# Designing a minibinder against ABC-three component system middle component 2

The target is ABC-three component system middle component 2 from Pseudomonadaceae, possibly one domain of it.

Target sequence: MEEVELSKSRMMLFNGPVETGIRSLVILNAAYPRLYDINELVWLDHLIVHSEDIGGPPSMHPKLPQRTGEVLVRRSLVQEGLSLMHRLGLISIEPSDTGVCYQATDDAHPLVNLLNTEYSQNLKSRAQWLADFMAPMSGAEIKKLVLTKIGNWEIEFQGDLAPEVTNYGL

Starting binder, the first reference: SVREALEFFIRTLDEKGAEIVEIIERLAERGPKSEFTIEEKRLLRSKSREIKEAADRLLEAVEEAEAQ

Predicted structure:
Amino acid sequence: MEEVELSKSRMMLFNGPVETGIRSLVILNAAYPRLYDINELVWLDHLIVHSEDIGGPPSMHPKLPQRTGEVLVRRSLVQEGLSLMHRLGLISIEPSDTGVCYQATDDAHPLVNLLNTEYSQNLKSRAQWLADFMAPMSGAEIKKLVLTKIGNWEIEFQGDLAPEVTNYGL
Amino acid sequence: SVREALEFFIRTLDEKGAEIVEIIERLAERGPKSEFTIEEKRLLRSKSREIKEAADRLLEAVEEAEAQ
């Protein structure tokens, strides 16, 4: 159990903010011109590698137990990654009826095309599957799907503010 | 430049990330009570460090460009 937990912790280190930003970019590029807000992108960051959770193609990652702390770290990484992608000109921040949303820019596609390994081609394929699957769905319908199929995310996203990550300690 | 650091990061992430996933998948195939070998742990640390170093170079390049 401790060794499996160590392996999950090292997976979280592999998912730093720059890596998470690139994954968000792949998601947004596939869905262009669709706008997603931060909550939707957090859900999609999980679903792109766990597509079977919503009845999709085989998941790319093994299913591991989720903990509340791990979901909060994912949200923080997505926020930091989106900020970086915006600073790089790869996504735009757009107003919508529900607040701040994100969209890929014209610069996204050439950058995403640099991802060429078999793993990355599978990731892009899953991103396209997600874009097609979500296309007829509203944000409210996506939220309902996540609550029904994935569970426990509601504790962190139904209006509760995530605790701030305090890795600021030196 | 920022563009050079970004492309370097993407290539590093793509190659080393795929290698990390392979190691994790081999553990899963060995069963639920399996543990990474000492060599696998060493490889995971090394590949993760390469990705982090490339990310740090990108972040530094972005900071320098914004300071101009």
């Amino acid at each position: 159990m401790e060794e499996v937990e160590l392996s999950k912790s090292r997976m979280m280190l592999f998912n730093g903010p720059v890596e998470t930003g690139i994954r968000s970019l792949v998601i947004l590029n596939a869905a262009y011109p669709r706008l997603y807000d931060i909550n939707e992108l957090v859900w999609l960051d999980h679903l792109i590698v766990h597509s079977e959770d919503i009845g999709g193609p085989p998941s790319m990652h093994p299913k591991l137990p989720q903990r509340t702390g791990e979901v909060l770290v994912r949200r923080s990484l997505v926020q930091e990654g989106l900020s970086l992608m915006h600073r790089l000109g790869l996504i735009s921040i757009e107003p919508s009826d529900t607040g701040v949303c994100y969209q890929a820019t014209d610069d996204a596609h050439p950058l995403v095309n640099l991802l060429n390994t078999e793993y990355s081609q599978n990731l892009k394929s899953r991103a396209q599957w997600l874009a097609d699957f979500m296309a007829p769905m509203s944000g409210a319908e996506i939220k309902k799907l996540v609550l029904t199929k994935i569970g426990n995310w509601e504790i962190e996203f139904q209006g509760d503010l995530a605790p701030e990550v305090t890795n600021y300690g030196l | 430049s920022v563009r050079e650091a970004l492309e370097f990061f993407i290539r590093t992430l793509d190659e080393k990330g795929a290698e990390i996933v392979e190691i994790i998948e081999r553990l899963a195939e060995r069963g639920p009570k399996s543990e990474f070998t000492i060599e696998e742990k060493r490889l995971l640390r090394s590949k993760s460090r390469e990705i982090k170093e490339a990310a740090d170079r990108l972040l530094e390049a972005v900071e320098e460009a914004e300071a101009q």

The structures and binding outcomes described here are all computed from predicted interfaces; none has been measured in a laboratory.

1. Design 1 makes one substitution, Asp14Gln, in the binder's first helix. It is expected to be a much weaker binder than the starting design, which remains the reference. Asp14 sits against the target's Leu115 and Thr117, and its side chain hydrogen-bonds to the backbone of Asn116 and Thr117 and to Thr117 and Ser120. With Gln, the model no longer settles on a reliable arrangement. Gln is longer and uncharged, so it may not replace this compact network.

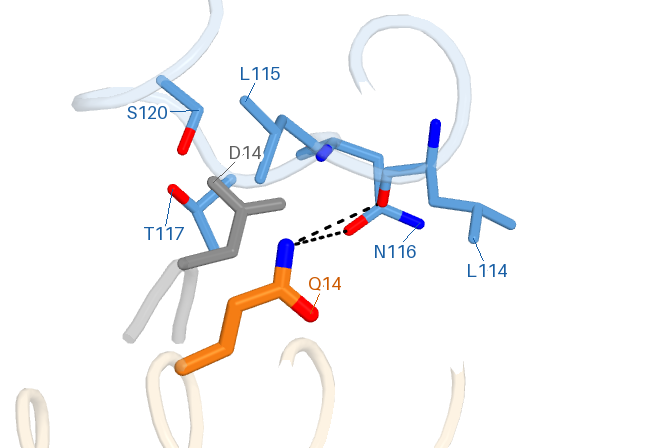
Asp14Gln, with the old side chain in gray, the new one in orange and the target's Leu114, Leu115, Asn116, Thr117 and Ser120 in blue. Throughout, dashed lines are the polar contacts of just the one model drawn; the text counts only contacts that most of the models share.

2. Design 2 combines Phe9Leu in the first helix, Glu35Arg in the loop and Ile51Arg in the second helix. It strongly underperforms the reference in silico, and none of the three is kept. Phe9 lies against the target's Val18 and Glu19, Ile51 also rests on Glu19, and Glu35 only grazes Glu3. The variant's pose is too uncertain to read new contacts. Losing aromatic bulk at 9 and greasy surface at 51 may both hurt, but the combination cannot say which matters more.

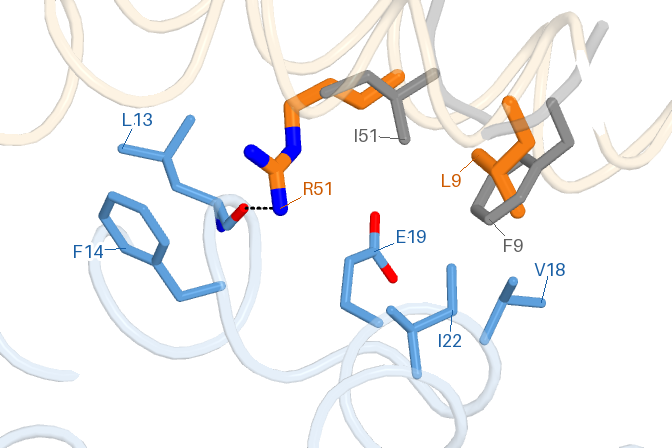
Phe9Leu and Ile51Arg near the target's Leu13, Phe14, Val18, Glu19 and Ile22.

3. Design 3 carries Arg3Phe, near the start of the first helix. By the model, it is far less likely to bind than the reference, which stands. Arg3 makes only a slight contact with the target's Leu111; Phe3 makes no lasting one, and the whole binder shifts in its predicted pose. So small a lost contact does not explain so large a drop. Greasy surface at the edge of an interface evidently need not find a partner.

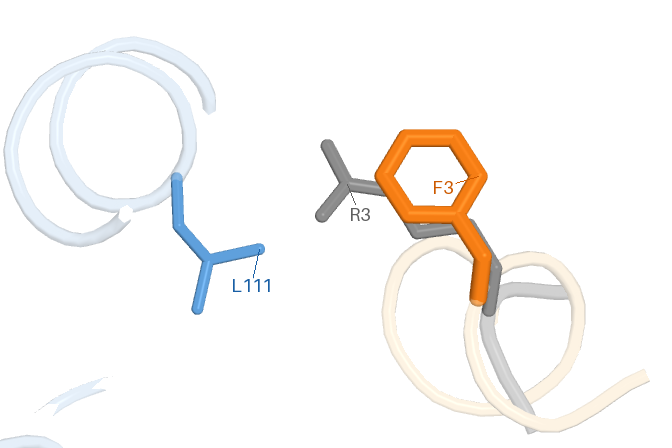
Arg3Phe beside the target's Leu111.

4. Design 4 tests Leu6Asn, one turn further along the same helix. It is inferior by the score, and by a wide margin, so Leu6 stays. In the reference, Leu6 nestles against two greasy target residues, Leu88 and Leu111. The variant has no dependable predicted pose, so its own contacts cannot be described. The likely reason is polarity: Asn offers little to a leucine-lined surface and pays a cost for leaving water.

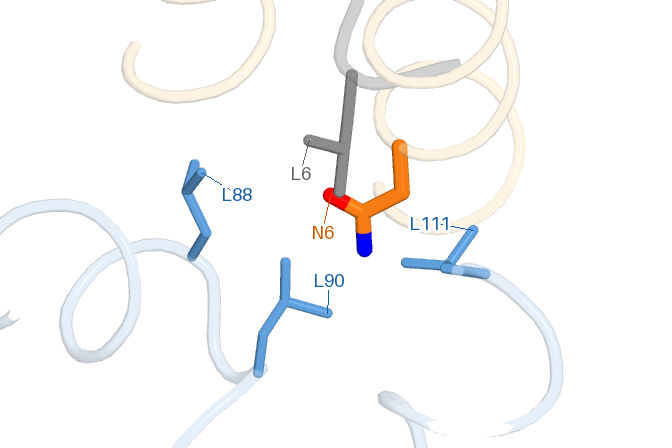
Leu6Asn facing the target's Leu88, Leu90 and Leu111.

5. Design 5 substitutes Phe36Tyr in the loop between the helices. It outperforms the starting design in silico and becomes the new reference, so Tyr36 is carried forward. Phe36 had leaned on the target's Ser7; Tyr36 instead forms a hydrogen bond with Ser9. Elsewhere, the binder's Ile20 loses its contact with the target's Phe14. The gain plausibly comes from the added hydroxyl, which keeps the aromatic ring while giving a serine-rich stretch a polar partner.

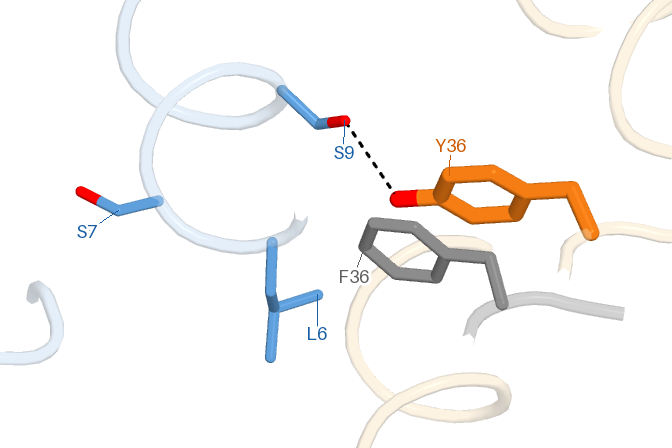
Phe36Tyr near the target's Leu6, Ser7 and Ser9.

6. Design 6 adds Glu25Ala, in the later part of the first helix. The model rates it about level with the reference, so the substitution is not adopted. Neither Glu25 nor Ala25 has a lasting contact with the target, which fits the flat result. The one recorded change lies elsewhere: the binder's Ile10 no longer touches the target's Leu111, though this brings no clear predicted penalty.

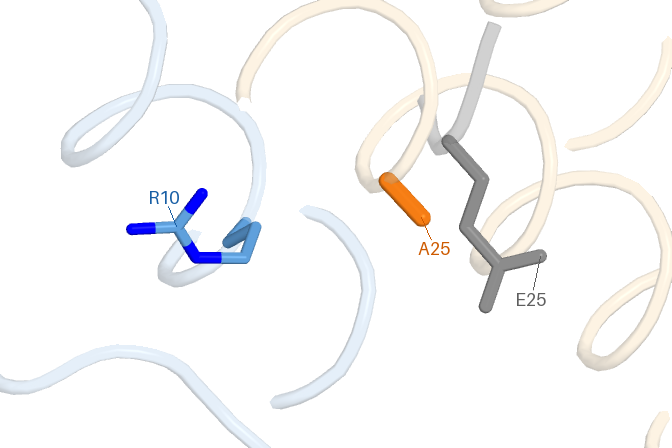
Glu25Ala, with the target's Arg10 the nearest residue drawn.

7. Design 7 places an acid in the middle of the first helix with Ala18Asp. It is predicted to be a weaker binder than the reference, and Ala18 is retained. Both side chains touch the target's Thr117, and Asp18 even gains a hydrogen bond to the backbone of Tyr119, while the binder's Ile20 regains Phe14. The contacts therefore do not explain the loss. One possibility is that stripping water from a charged group costs more than the new bond returns.

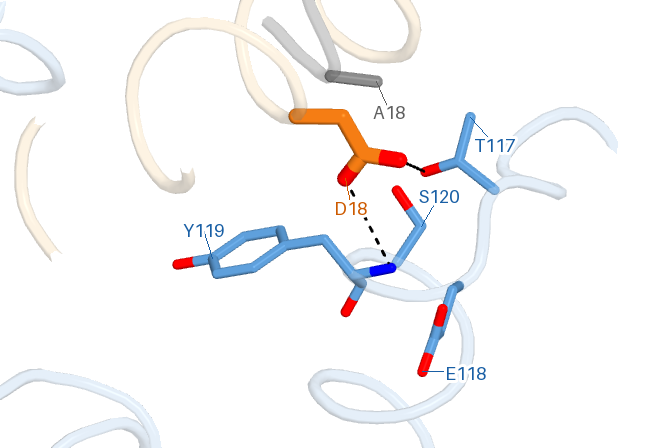
Ala18Asp among the target's Thr117, Glu118, Tyr119 and Ser120.

8. Design 8 brings together Glu19Arg in the first helix, Glu35Lys in the loop and Ser48Gln in the second helix. It is superior by the score, and all three substitutions enter the new reference alongside Tyr36. Positions 19 and 35 have no lasting target contact before or after. At 48, a slight touch on the target's Tyr168 becomes a slight touch on Met12. Replacing two acids with bases may improve the overall charge match to the target, but no variant separates the three.

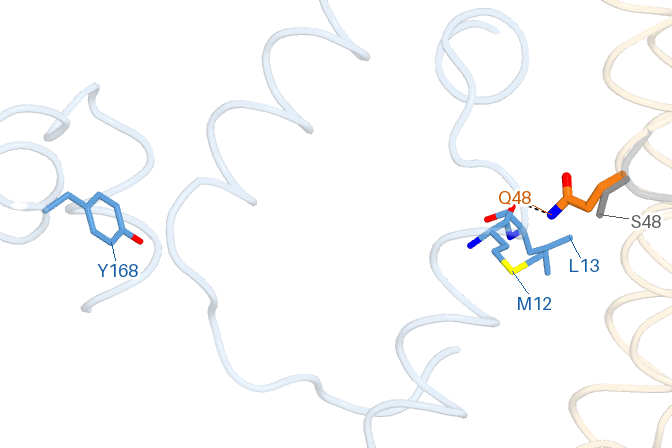
Ser48Gln near the target's Met12, Leu13 and Tyr168.

9. Design 9 joins Arg11Tyr and Asp14Met in the first helix with Pro32Asn in the loop. It is expected to be a far weaker binder, and the reference is unchanged. Arg11 and Pro32 make only marginal contacts, with the target's Leu114 and Glu2, whereas Asp14 holds its full set of hydrogen bonds around Asn116, Thr117 and Ser120. The variant has no trustworthy pose. Met cannot supply those bonds, a likely contributor, though the other two changes cannot be cleared.

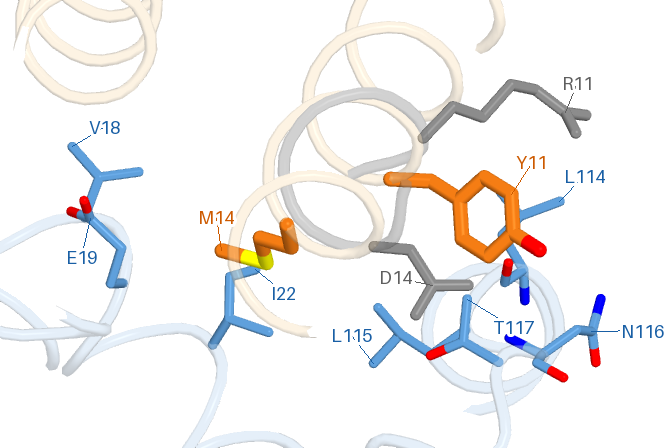
Asp14Met and Arg11Tyr, laid onto the earlier design's pose, near the target's Val18, Glu19, Ile22, Leu114, Leu115, Asn116 and Thr117.

10. Design 10 carries Leu13Tyr and Asp14Asn in the first helix and Ile51Met in the second. It falls far behind the reference in silico, and none is kept. The pose shifts: Tyr13 gives up Phe14 and Glu19 for Leu115, Asn14 retains only Thr117 and no hydrogen bonds, and Met51 trades Glu19 for Val18. Contacts from the binder's Glu7, Phe9 and Ile10 also thin out. Losing the charge at 14 may contribute, but the effects are entangled.

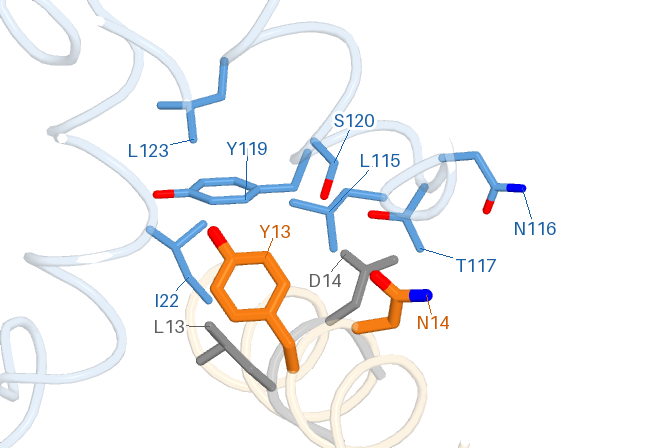
Asp14Asn and Leu13Tyr near the target's Ile22, Leu115, Asn116, Thr117, Tyr119, Ser120 and Leu123.

11. Design 11 makes Asp56Asn in the second helix. It is more likely to bind than the reference, by the model, and Asn56 is carried forward in a new reference. Residue 56 has no lasting target contact in either form. The notable gain is at the binder's Lys52, one helical turn away, which now hydrogen-bonds to the target's Asn15 and forms a salt bridge with Glu19. Removing a nearby negative charge may free Lys52 to engage the target.

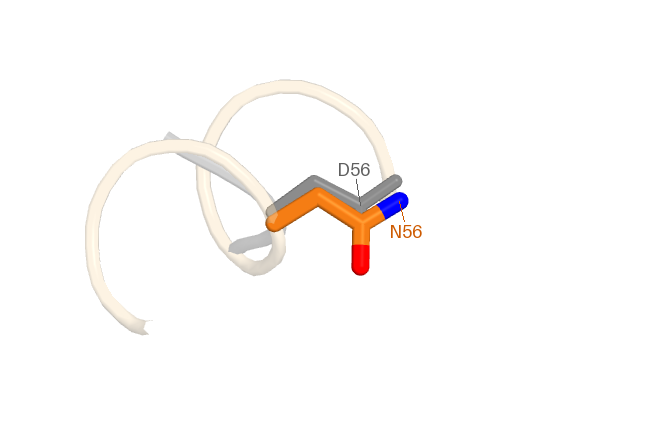
Asp56Asn on the binder's second helix, with no target residue close enough to be drawn.

12. Design 12 tries Ala18Asp again, now on the updated reference. It is predicted to bind much more weakly, and Ala18 stays. Asp18 still touches the target's Thr117, but this time no hydrogen bond to Tyr119 appears. Further off, the binder's Gln48 loses its contact with Met12, including a hydrogen bond to that residue's backbone. An acid with no polar partner is a plausible burden here, although the distant losses may matter as well.

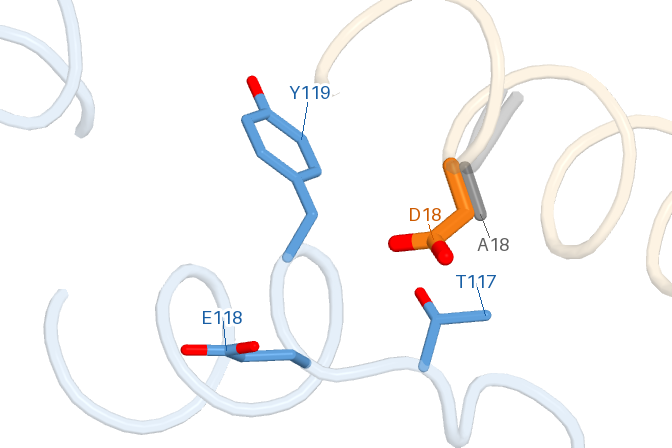
Ala18Asp near the target's Thr117, Glu118 and Tyr119.

13. Design 13 swaps charge in the first helix with Glu22Arg. It is inferior by the score, so Glu22 remains. Neither side chain keeps a lasting contact with the target. The changes are indirect: the binder's Ile20 and Val21 lose the target's Leu13, and Lys52 loses its hydrogen bond to Asn15, while the binder's Leu13 gains Phe14. These shifts accompany the drop without clearly accounting for it.

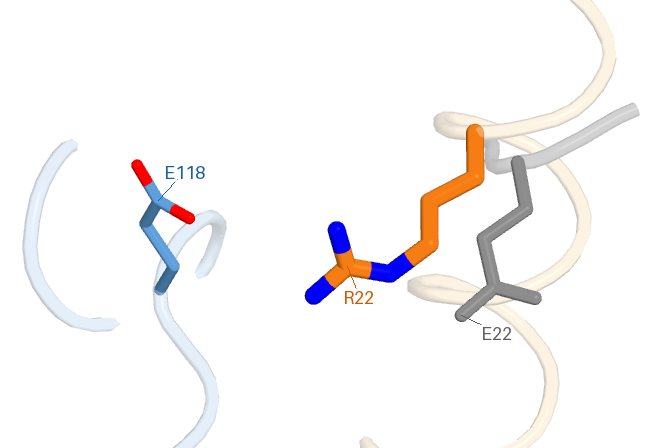
Glu22Arg, with the target's Glu118 drawn nearby.

14. Design 14 returns to the loop with Tyr36Arg. It underperforms heavily in silico, and Tyr36 is kept. In the reference, Tyr36 lies against the target's Glu5 and Ser9 and hydrogen-bonds to Ser9. Arg36 has no lasting contact, despite the acid nearby, and the binder shifts as a whole. The likely lesson is that positive charge alone does not replace an aromatic ring with a polar tip.

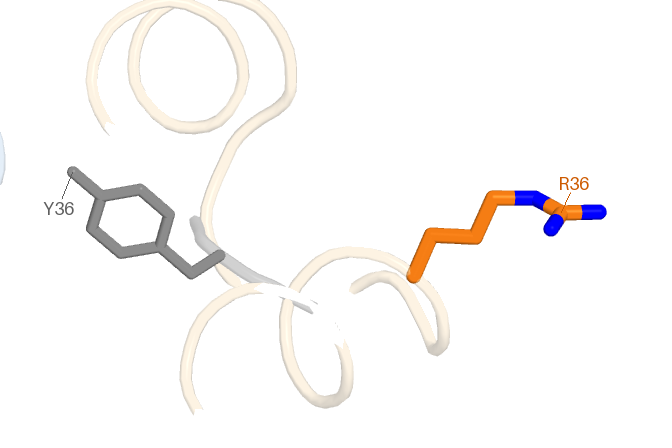
Tyr36Arg, with the old binder laid onto the new pose and no target residue close enough to be drawn.

15. Design 15 combines Leu13Phe, Gly17Ala and Val21Ser, all in the first helix. It comes out roughly equal to the reference, which is therefore left as it is. Phe13 keeps the target's Glu19 and exchanges Ile22 for Phe14; Ala17 adds only faint contact; Ser21 keeps Tyr119 but loses Leu13. Asp14 gains a hydrogen bond from its own backbone to Thr117, while Lys52 loses Asn15. Gains and losses may balance, and the individual effects stay hidden.

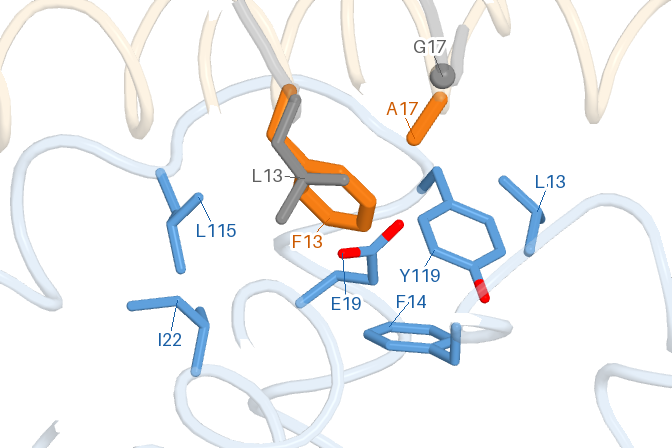
Leu13Phe and Gly17Ala near the target's Leu13, Phe14, Glu19, Ile22, Leu115 and Tyr119.

16. Design 16 puts a purely greasy side chain in the loop with Tyr36Ile. By the model, it is much less likely to bind, and Tyr36 holds its place. Ile36 only brushes the target's Glu5 and Ser9, and the hydrogen bond to Ser9 is gone. Ile has neither an aromatic ring nor a polar group, which suits this polar neighborhood poorly and plausibly explains the result.

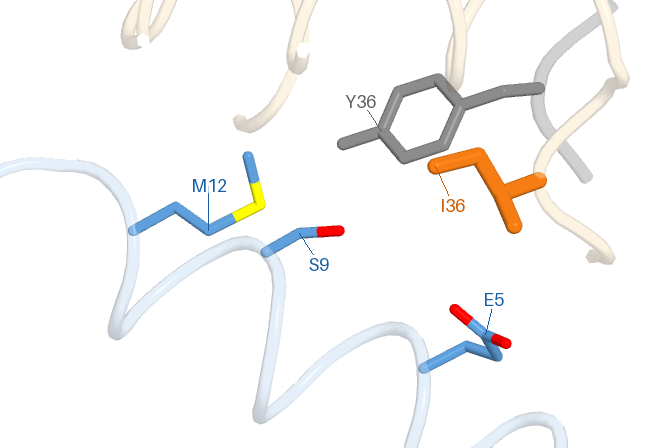
Tyr36Ile beside the target's Glu5, Ser9 and Met12.

17. Design 17 introduces Leu44Lys in the second helix. It is expected to be a far weaker binder, and Leu44 is retained. In the reference, Leu44 rests against the target's Met12, a greasy pairing. With Lys, the model finds no dependable arrangement, so there are no new contacts to compare. Setting a charged group against Met12 is the probable problem.

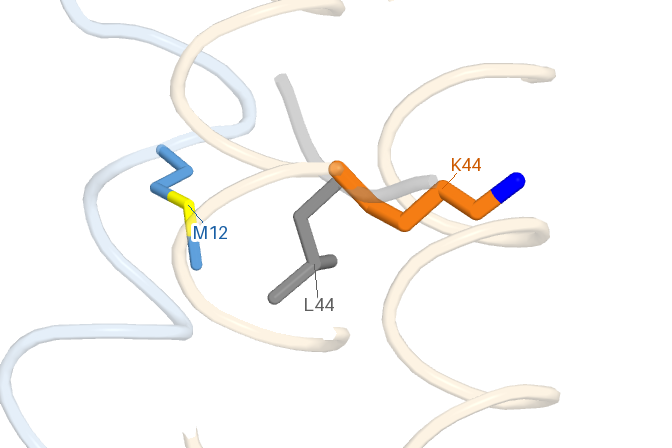
Leu44Lys, laid onto the earlier design's pose, beside the target's Met12.

18. Design 18 substitutes Lys52His in the second helix. It is predicted to be a weaker binder than the reference, so Lys52 stays. Lys52 hydrogen-bonds to the target's Asn15 and forms a salt bridge with Glu19; His52 merely skims Glu19. His is shorter and usually mostly uncharged at neutral pH, so it is probably a poor stand-in for Lys beside an acid.

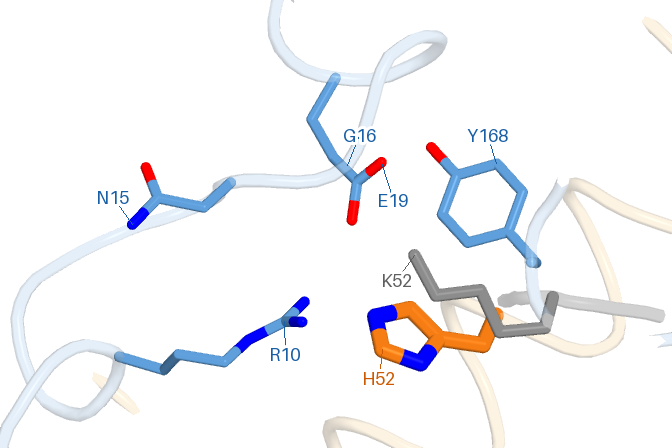
Lys52His near the target's Arg10, Asn15, Gly16, Glu19 and Tyr168.

The best design overall is design 11, which carries Phe36Tyr, Glu19Arg, Glu35Lys, Ser48Gln and Asp56Asn. It is predicted to be a far stronger binder than the starting design.

Best design: SVREALEFFIRTLDEKGARIVEIIERLAERGPKSKYTIEEKRLLRSKQREIKEAANRLLEAVEEAEAQ

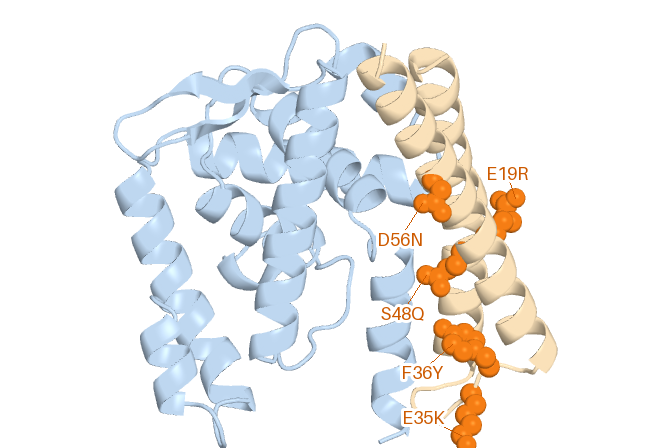
The whole complex, target in pale blue and binder in pale orange, with the side chains that differ from the start shown as orange spheres.

What does this target want from a binder? The predictions favor a greasy face on the first helix, with Leu6 against the target's Leu88 and Leu111, and Phe9, Ile10 and Leu13 around Val18, Glu19 and Ile22. Polar Asn at 6 is strongly disfavored. Position 13 may accept Phe, though that was seen only in a combination.

Beside this face, Asp14 looks essential: Gln alone fails badly in the model, and the combinations containing Met or Asn also do poorly. Position 18 favors small, uncharged Ala over Asp. In the loop, position 36 favors Tyr, with Phe weaker and Arg and Ile much weaker, so both the ring and its polar tip seem useful.

On the second helix, Leu44 should stay greasy against Met12, and Lys52 should keep its positive charge near Glu19. Its hydrogen bond to Asn15 seems less decisive, since design 15 loses it without a clear penalty. Positions without direct contact still count: Asn56 is favored over Asp, and Glu22 over Arg, while Glu25 tolerates Ala. The shared benefit of Arg19, Lys35 and Gln48 cannot be divided among them.